Shaping a minibinder against phosphoribosylglycinamide formyltransferase

A tyrosine in a glycine-rich loop marked the binding site on phosphoribosylglycinamide formyltransferase from Bacteroidota, an enzyme of purine synthesis. Mutants of a 63-residue minibinder were compared one at a time with the template, meaning the best design so far. All structures and shifts in binding were predicted computationally, not measured.

Target sequence: MKNIVLFASGGGSNAEQIMSYFSQKNTAKVVLVLTNNANAGVLDKAKAHNVPIFVFTKEELNNGFVLRHLQAFNPHLIVLAGFLLKFPADIIEAYPHSVINIHPALLPKYGGKGMYGLHVHRAVLENKEKESGITIHYVDDNYDEGNIIFQQAVAVEECITPEEVALKVLALEHEHFPAVIEQLILNN

Starting binder: FDFSGLDLEAYTDDELFDLLEEIGQEERYLLEGGGLTSEAWKQFSKNYDRIMEVLKENERREQ

The two are predicted to dock like this:
């Protein structure tokens, strides 16, 4: 049984899908949910799944405190699931090839610093893209520039609003992210 | 939420990224709960654009 740790900043729908997916599995277990936001919706979802939580400050993320807390949980895979802060280098270095992120676009397009949320989906619409999608990738020191693990496209040509694009992309996230996490764990 | 009265020029880059994170959290929360109206989306986009413009200008001044 391998340990999964989740980082999230918001409502945590991906985190919930992942916790649900592994709740009946013998391959891995979600052992901790971490957030920088004491009011994040993901906290209630973690409690509903009986998963421990840790709320941290930006200072604690960047001064080694979060790294020390993580080590107590012996994580095999660290998953950024709607986590919006730059992930600190000390954790990336301590867990090489063990930190993954999901980005709501087909990287390398629409990646980089500040490129998240509905702004990504607005840009997709404004540029008249025929497709959008998800990218699951390893995390390094550059925003959204790590090695790509998985991509899946969805047609957005008929979308009128960024919200429509976002919902199509969110559905891909929920469908694919847990299964990709399991495949990474099985192959490692 | 409503950042329209903020003097973003007085914020550090770190504080500006914190505001971007706050925008993203609220956007995602409303999207997942079905409460993201066209008006809310437009306000979030406006605030995002203001913050990104200040960040880009700060980067140019450092060169």
């Amino acid at each position: 049984m391998k340990n999964i740790v989740l980082f999230a900043s918001g409502g945590g729908s991906n985190a919930e899908q992942i916790m649900s997916y592994f709740s009946q599995k013998n391959t891995a277990k979600v052992v901790l949910v971490l957030t920088n936001n004491a009011n994040a919706g993901v906290l209630d979802k973690a409690k509903a799944h009986n998963v421990p939580i840790f709320v941290f400050t930006k200072e604690e993320l960047n001064n080694g405190f979060v790294l020390r807390h993580l080590q107590a949980f012996n994580p095999h895979l660290i998953v950024l699931a709607g986590f919006l802060l730059k992930f600190p280098a000390d954790i990336i270095e301590a867990y090489p090839h063990s930190v993954i992120n999901i980005h709501p676009a087909l990287l390398p397009k629409y990646g980089g610093k500040g490129m998240y949320g509905l702004h990504v989906h607005r840009a997709v619409l404004e540029n008249k893209e025929k497709e959008s999608g998800i990218t699951i990738h390893y995390v390094d020191d550059n925003y959204d520039e790590g090695n790509i693990i998985f991509q899946q496209a969805v047609a957005v040509e008929e979308c009128i609003t960024p919200e429509e694009v976002a919902l199509k992309v969110l559905a891909l996230e929920h469908e694919h992210f847990p299964a990709v996490i399991e495949q990474l764990i099985l192959n490692n | 939420f409503d950042f329209s009265g903020l003097d973003l020029e007085a914020y550090t880059d770190d504080e500006l990224f914190d505001l971007l994170e706050e925008i993203g959290q609220e956007e995602r929360y409303l999207l997942e709960g079905g409460g993201l109206t066209s008006e809310a989306w437009k306000q979030f986009s406006k605030n995002y654009d203001r913050i990104m413009e200040v960040l880009k200008e700060n980067e140019r001044r450092e060169q």

In the starting model, the binder's first helix supplied most of the interface. Its Leu20 and Glu21 met the target's loop tyrosine, Tyr116, while its Asp18 and Arg28 formed salt bridges with target Lys58 and Glu173. From the second helix, Trp41, Tyr48 and Asp49 reached the target between Gly114 and Arg122.

The first mutant, Glu27→Trp in helix 1, was disfavored by the calculation. The glutamate had rested against target Leu118 and hydrogen-bonded to its backbone. With tryptophan, no reliable binding pose emerged, perhaps because a bulky indole could not replace a carboxylate as a hydrogen-bond acceptor.

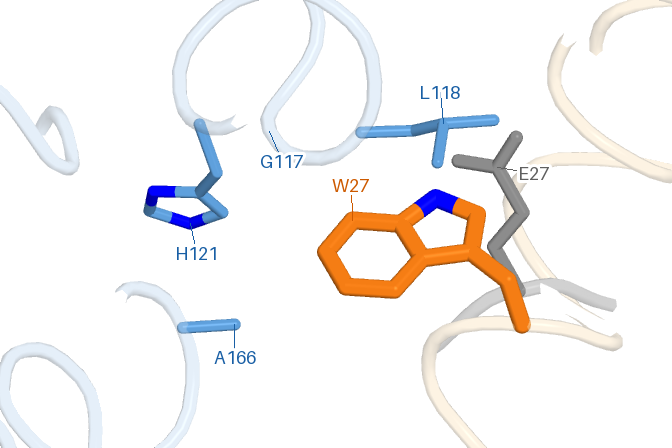
Binder Glu27→Trp, with the old side chain in gray, the new one in orange, and target Gly117, Leu118, His121 and Ala166 in blue. These views use one predicted model apiece and draw its polar contacts as dashes; the text counts only contacts that most of the models share.

Met52→Ala, in helix 2, left predicted affinity about the same and was not kept. Neither side chain made a lasting contact with the target. Elsewhere, binder Leu20 lost its backbone hydrogen bond to target Tyr116, while binder Glu21 gained contacts with that tyrosine.

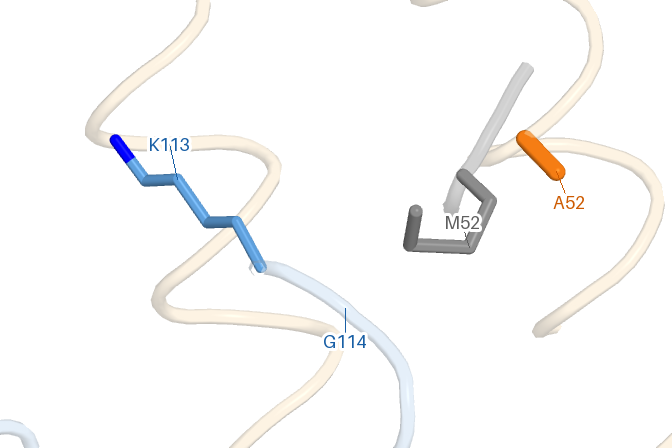
Binder Met52→Ala, shown with target Lys113 and Gly114.

Arg28→Leu, in helix 1, came out far ahead in the prediction and became the template. The salt bridge to target Glu173 gave way to packing against target Leu84, and binder Glu27 and Tyr48 settled against target Tyr116. A compact nonpolar side chain probably suited this spot better than arginine, whose charge is costly to remove from water even when paired.

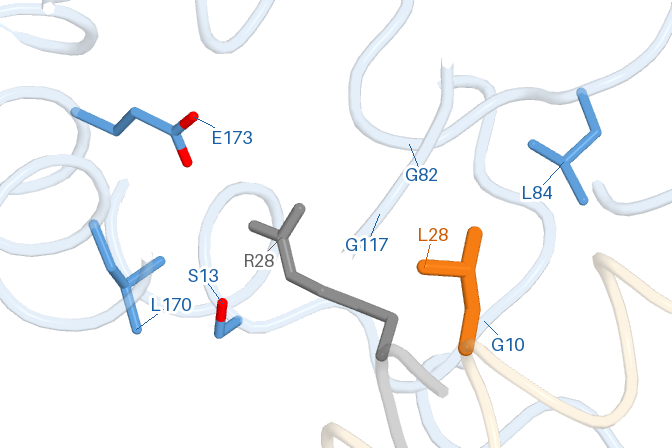
Binder Arg28→Leu among target residues including Gly82, Leu84 and Glu173.

Together, Gln25→Phe and Glu27→Ile were expected to reduce affinity sharply. In the template, Gln25 hydrogen-bonded to target Asn36 and lay against Leu84, while binder Glu27 now bonded to target Tyr116 and His119. Neither replacement side chain could make such bonds, and the mutant could not be placed with confidence. The share of each change was unresolved.

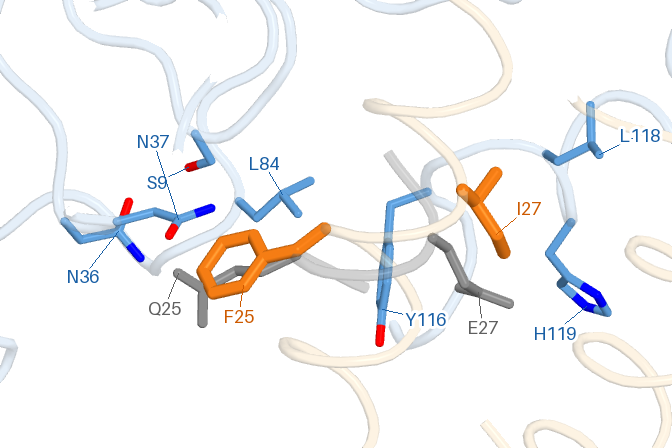
Binder Gln25→Phe and Glu27→Ile, with target Asn36, Leu84, Tyr116 and His119.

The calculation favored Ser38→Pro with Ser45→Ala, and both helix 2 changes were carried forward. The contacts did not explain the gain: position 38 had no stable partner, and position 45 only grazed target His119 and Arg122 before and after. Proline often suits the start of a helix and alanine its middle, so the pair may have steadied the binder's fold.

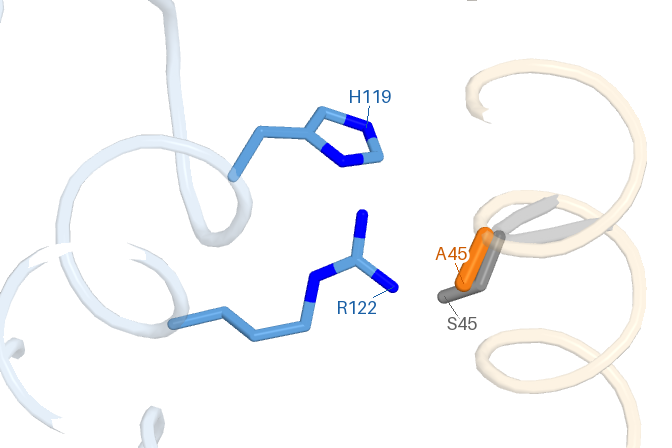
Binder Ser45→Ala beside target His119 and Arg122.

A mutant combining Leu28→Ser and Asp49→Trp fell far behind in the prediction. It gave up both the leucine that covered target Leu84 and the helix 2 carboxylate that paired with target Arg122, and it yielded no dependable model of the complex. Either loss, or the bulk of tryptophan, could have been responsible.

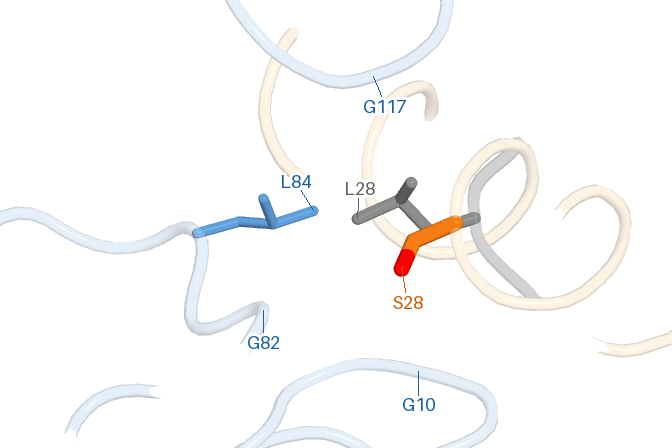
Binder Leu28→Ser, with target Gly10, Gly82, Leu84 and Gly117.

Glu21→Asp with Gln25→Asn, which shortened each helix 1 side chain by one carbon, was disfavored in the calculation. Asp21 kept the salt bridge to target Lys58 and the contact with Leu85. Binder Asn25 still engaged target Asn36 and Asn37 but no longer reached Leu84. Length therefore seemed to matter even with the functional groups preserved, although neither change was tested alone.

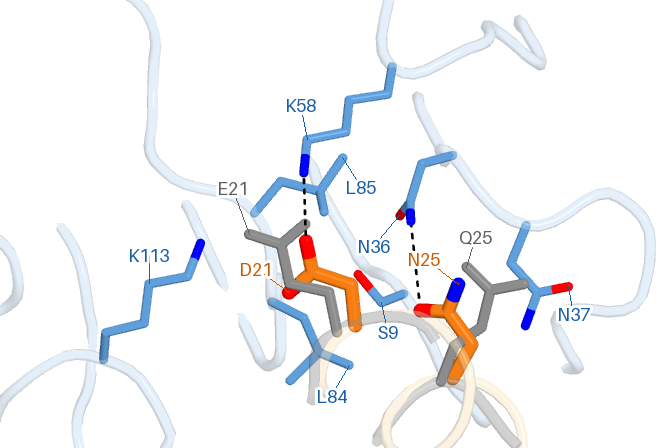
Binder Glu21→Asp and Gln25→Asn, with target Asn36, Asn37, Lys58, Leu84 and Leu85.

Leu31→Asn in helix 1 and Leu36→Tyr in the following loop were jointly expected to reduce affinity. Leu31 had packed against target Leu118, which the asparagine only brushed. Binder Tyr36 traded a marginal contact with that leucine for a hydrogen bond to target Glu163, and binder Glu32 lost a bond to the backbone of target Gly12. The new contacts apparently did not repay these losses.

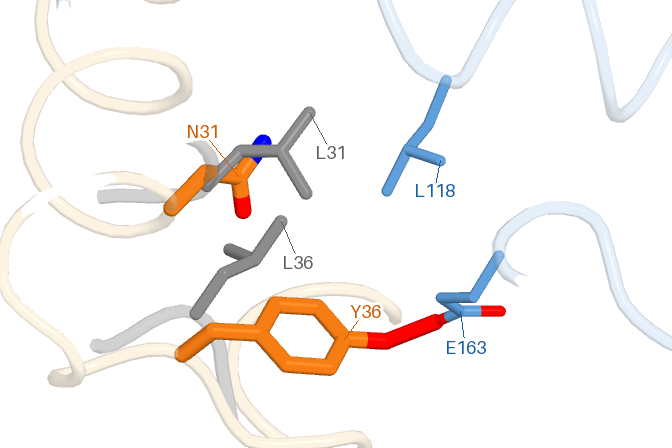
Binder Leu31→Asn and Leu36→Tyr, with target Leu118 and Glu163.

Glu27→Phe alone was strongly disfavored by the calculation. The template's glutamate lay against target His119 and hydrogen-bonded to it, whereas the mutant found no convincing pose. As with tryptophan, an aromatic ring seemed a poor substitute for a polar partner here.

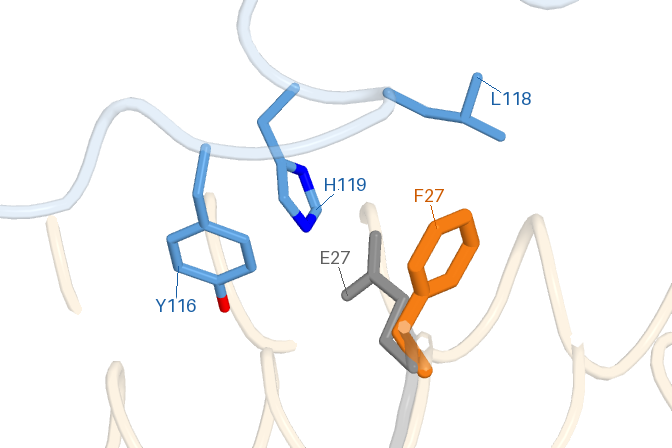
Binder Glu27→Phe laid onto the template's pose, with target Tyr116, Leu118 and His119.

Pairing Glu21→Val with Glu27→Phe gave a mutant that came out far behind in the prediction. Valine retained contact with target Leu85 but could not form the salt bridge to Lys58. The phenylalanine lay against target Gly117 and Leu118 instead of His119, and binder Leu31 and Trp41 lost their respective contacts with target Leu118 and His119. Since Glu27→Phe had been very costly alone, the valine's own effect remained uncertain.

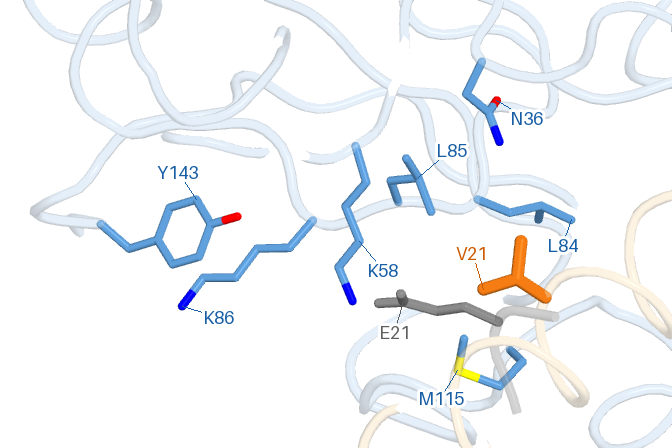
Binder Glu21→Val among target residues including Lys58, Leu84 and Leu85.

Phe44→Met, in helix 2, was expected to reduce affinity. The phenylalanine had only skimmed target His119, and methionine made no consistent contact. So small a difference at the interface hardly explained the result; the ring may instead have supported the binder's own packing.

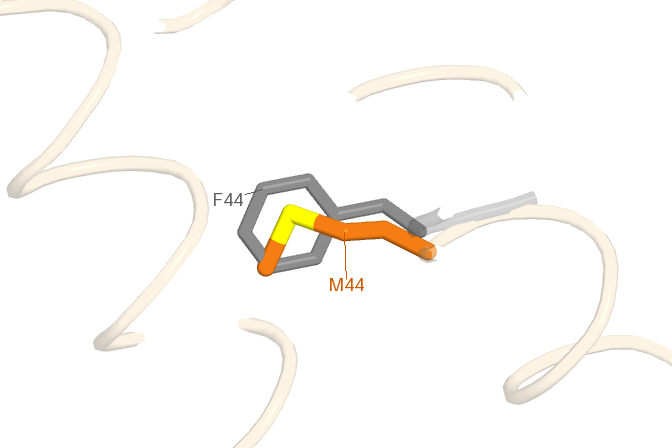
Binder Phe44→Met, with no target residue near enough to be drawn.

At the same position, Phe44→Asn was heavily disfavored by the calculation. Asparagine gained a hydrogen bond to target His119, but binder Glu27 stopped packing against that histidine and binder Gln25 lost its bond to target Asn36. Both replacements suggested that the large aromatic side chain helped hold the interface in shape, a role that an added hydrogen bond could not fill.

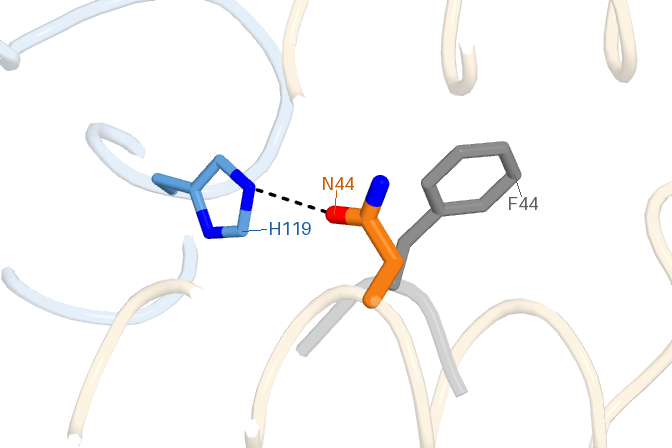
Binder Phe44→Asn beside target His119.

Tyr29→Gln, in helix 1, was expected to enhance affinity and joined the template. Tyrosine had made only glancing contact with target Asn39 and Gly41. Glutamine hydrogen-bonded to the backbone of both and packed against Ala40 between them, while binder Gln25, Leu28 and Glu32 gained packing on target Ser9, Gly82 and Ser13, respectively. A flexible amide, able to donate and accept hydrogen bonds, probably fitted this stretch of backbone better than a rigid ring.

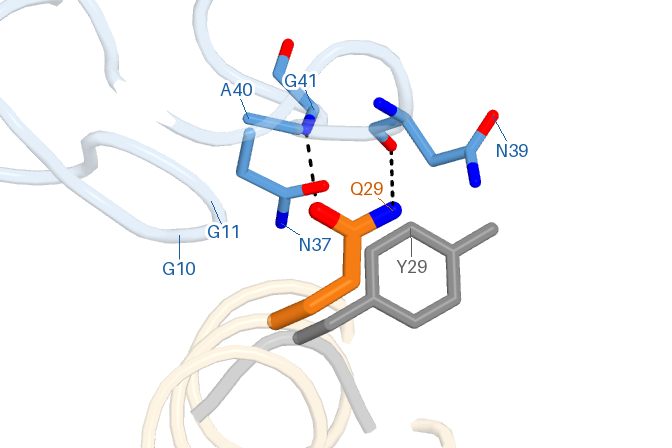
Binder Tyr29→Gln, with target Asn39, Ala40 and Gly41.

The prediction put Gln25→Glu with Glu27→Phe far behind the new template. Glu25 preserved the glutamine's contacts and added one with target Leu84, but binder Phe27 again left target His119 for Gly117 and Leu118. Binder Leu31 moved onto target Ala166, Leu167 and Leu170, and both it and binder Leu36 lost hold of target Leu118. The phenylalanine was the likelier cause, given its effect alone, though a cost from the new charge could not be excluded.

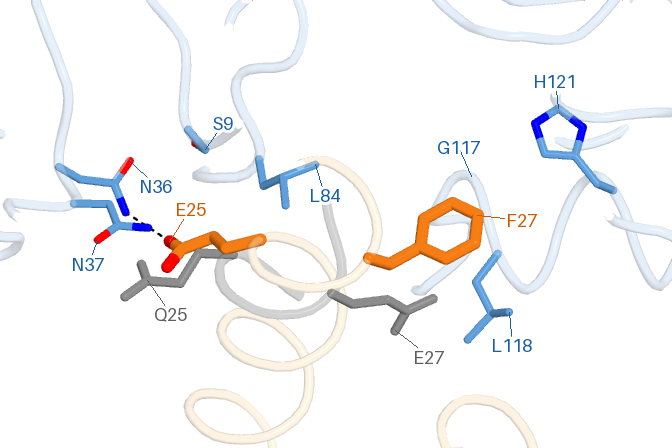
Binder Gln25→Glu and Glu27→Phe, with target Asn36, Leu84, Gly117 and Leu118.

Asp14→Glu, early in helix 1, came out level in the prediction and was not adopted. The change preserved the charge, and neither residue engaged the target steadily.

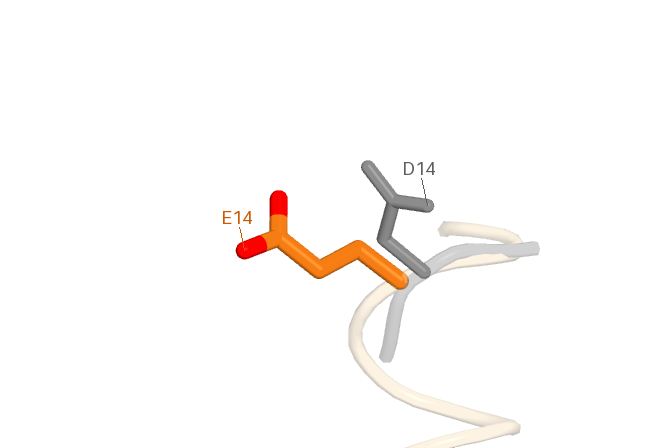
Binder Asp14→Glu, with no target residue close enough to appear.

The best design overall carried Arg28→Leu, Tyr29→Gln, Ser38→Pro and Ser45→Ala. It came out far ahead of the starting binder in the prediction, with a confidently modelled interface.

Final binder: FDFSGLDLEAYTDDELFDLLEEIGQEELQLLEGGGLTPEAWKQFAKNYDRIMEVLKENERREQ

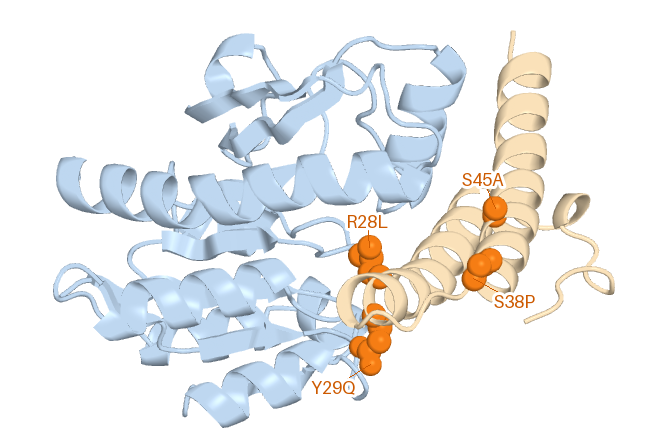
The whole final complex, with the target in pale blue, the binder in pale orange and the changed side chains as orange spheres.

Against this target, the predictions favored a first helix that combined nonpolar packing with well-placed polar groups. Leucine was preferred to arginine at binder position 28, against target Gly82 and Leu84, and glutamine to tyrosine at 29, along the backbone of target Asn39 and Gly41. Binder Glu27 supplied the polar partner for target His119, while the long side chains of binder Glu21 and Gln25 reached target Lys58 and Asn36. Binder Leu31, Leu36 and Trp41 covered target Leu118, and binder Asp49 paired with target Arg122. The binder's Phe17, Asp18, Leu20, Glu32 and Tyr48 also made contacts, though like Trp41 they were never varied.

Away from the main contacts, the calculations favored keeping binder Phe44 and introducing Pro38 and Ala45 together. They disfavored every mutant with an aromatic or other nonpolar residue at position 27, as well as the paired changes that shortened positions 21 and 25, replaced the leucines at 31 and 36, or removed Leu28 and Asp49. A new hydrogen bond appeared worthwhile only when the packing around it survived.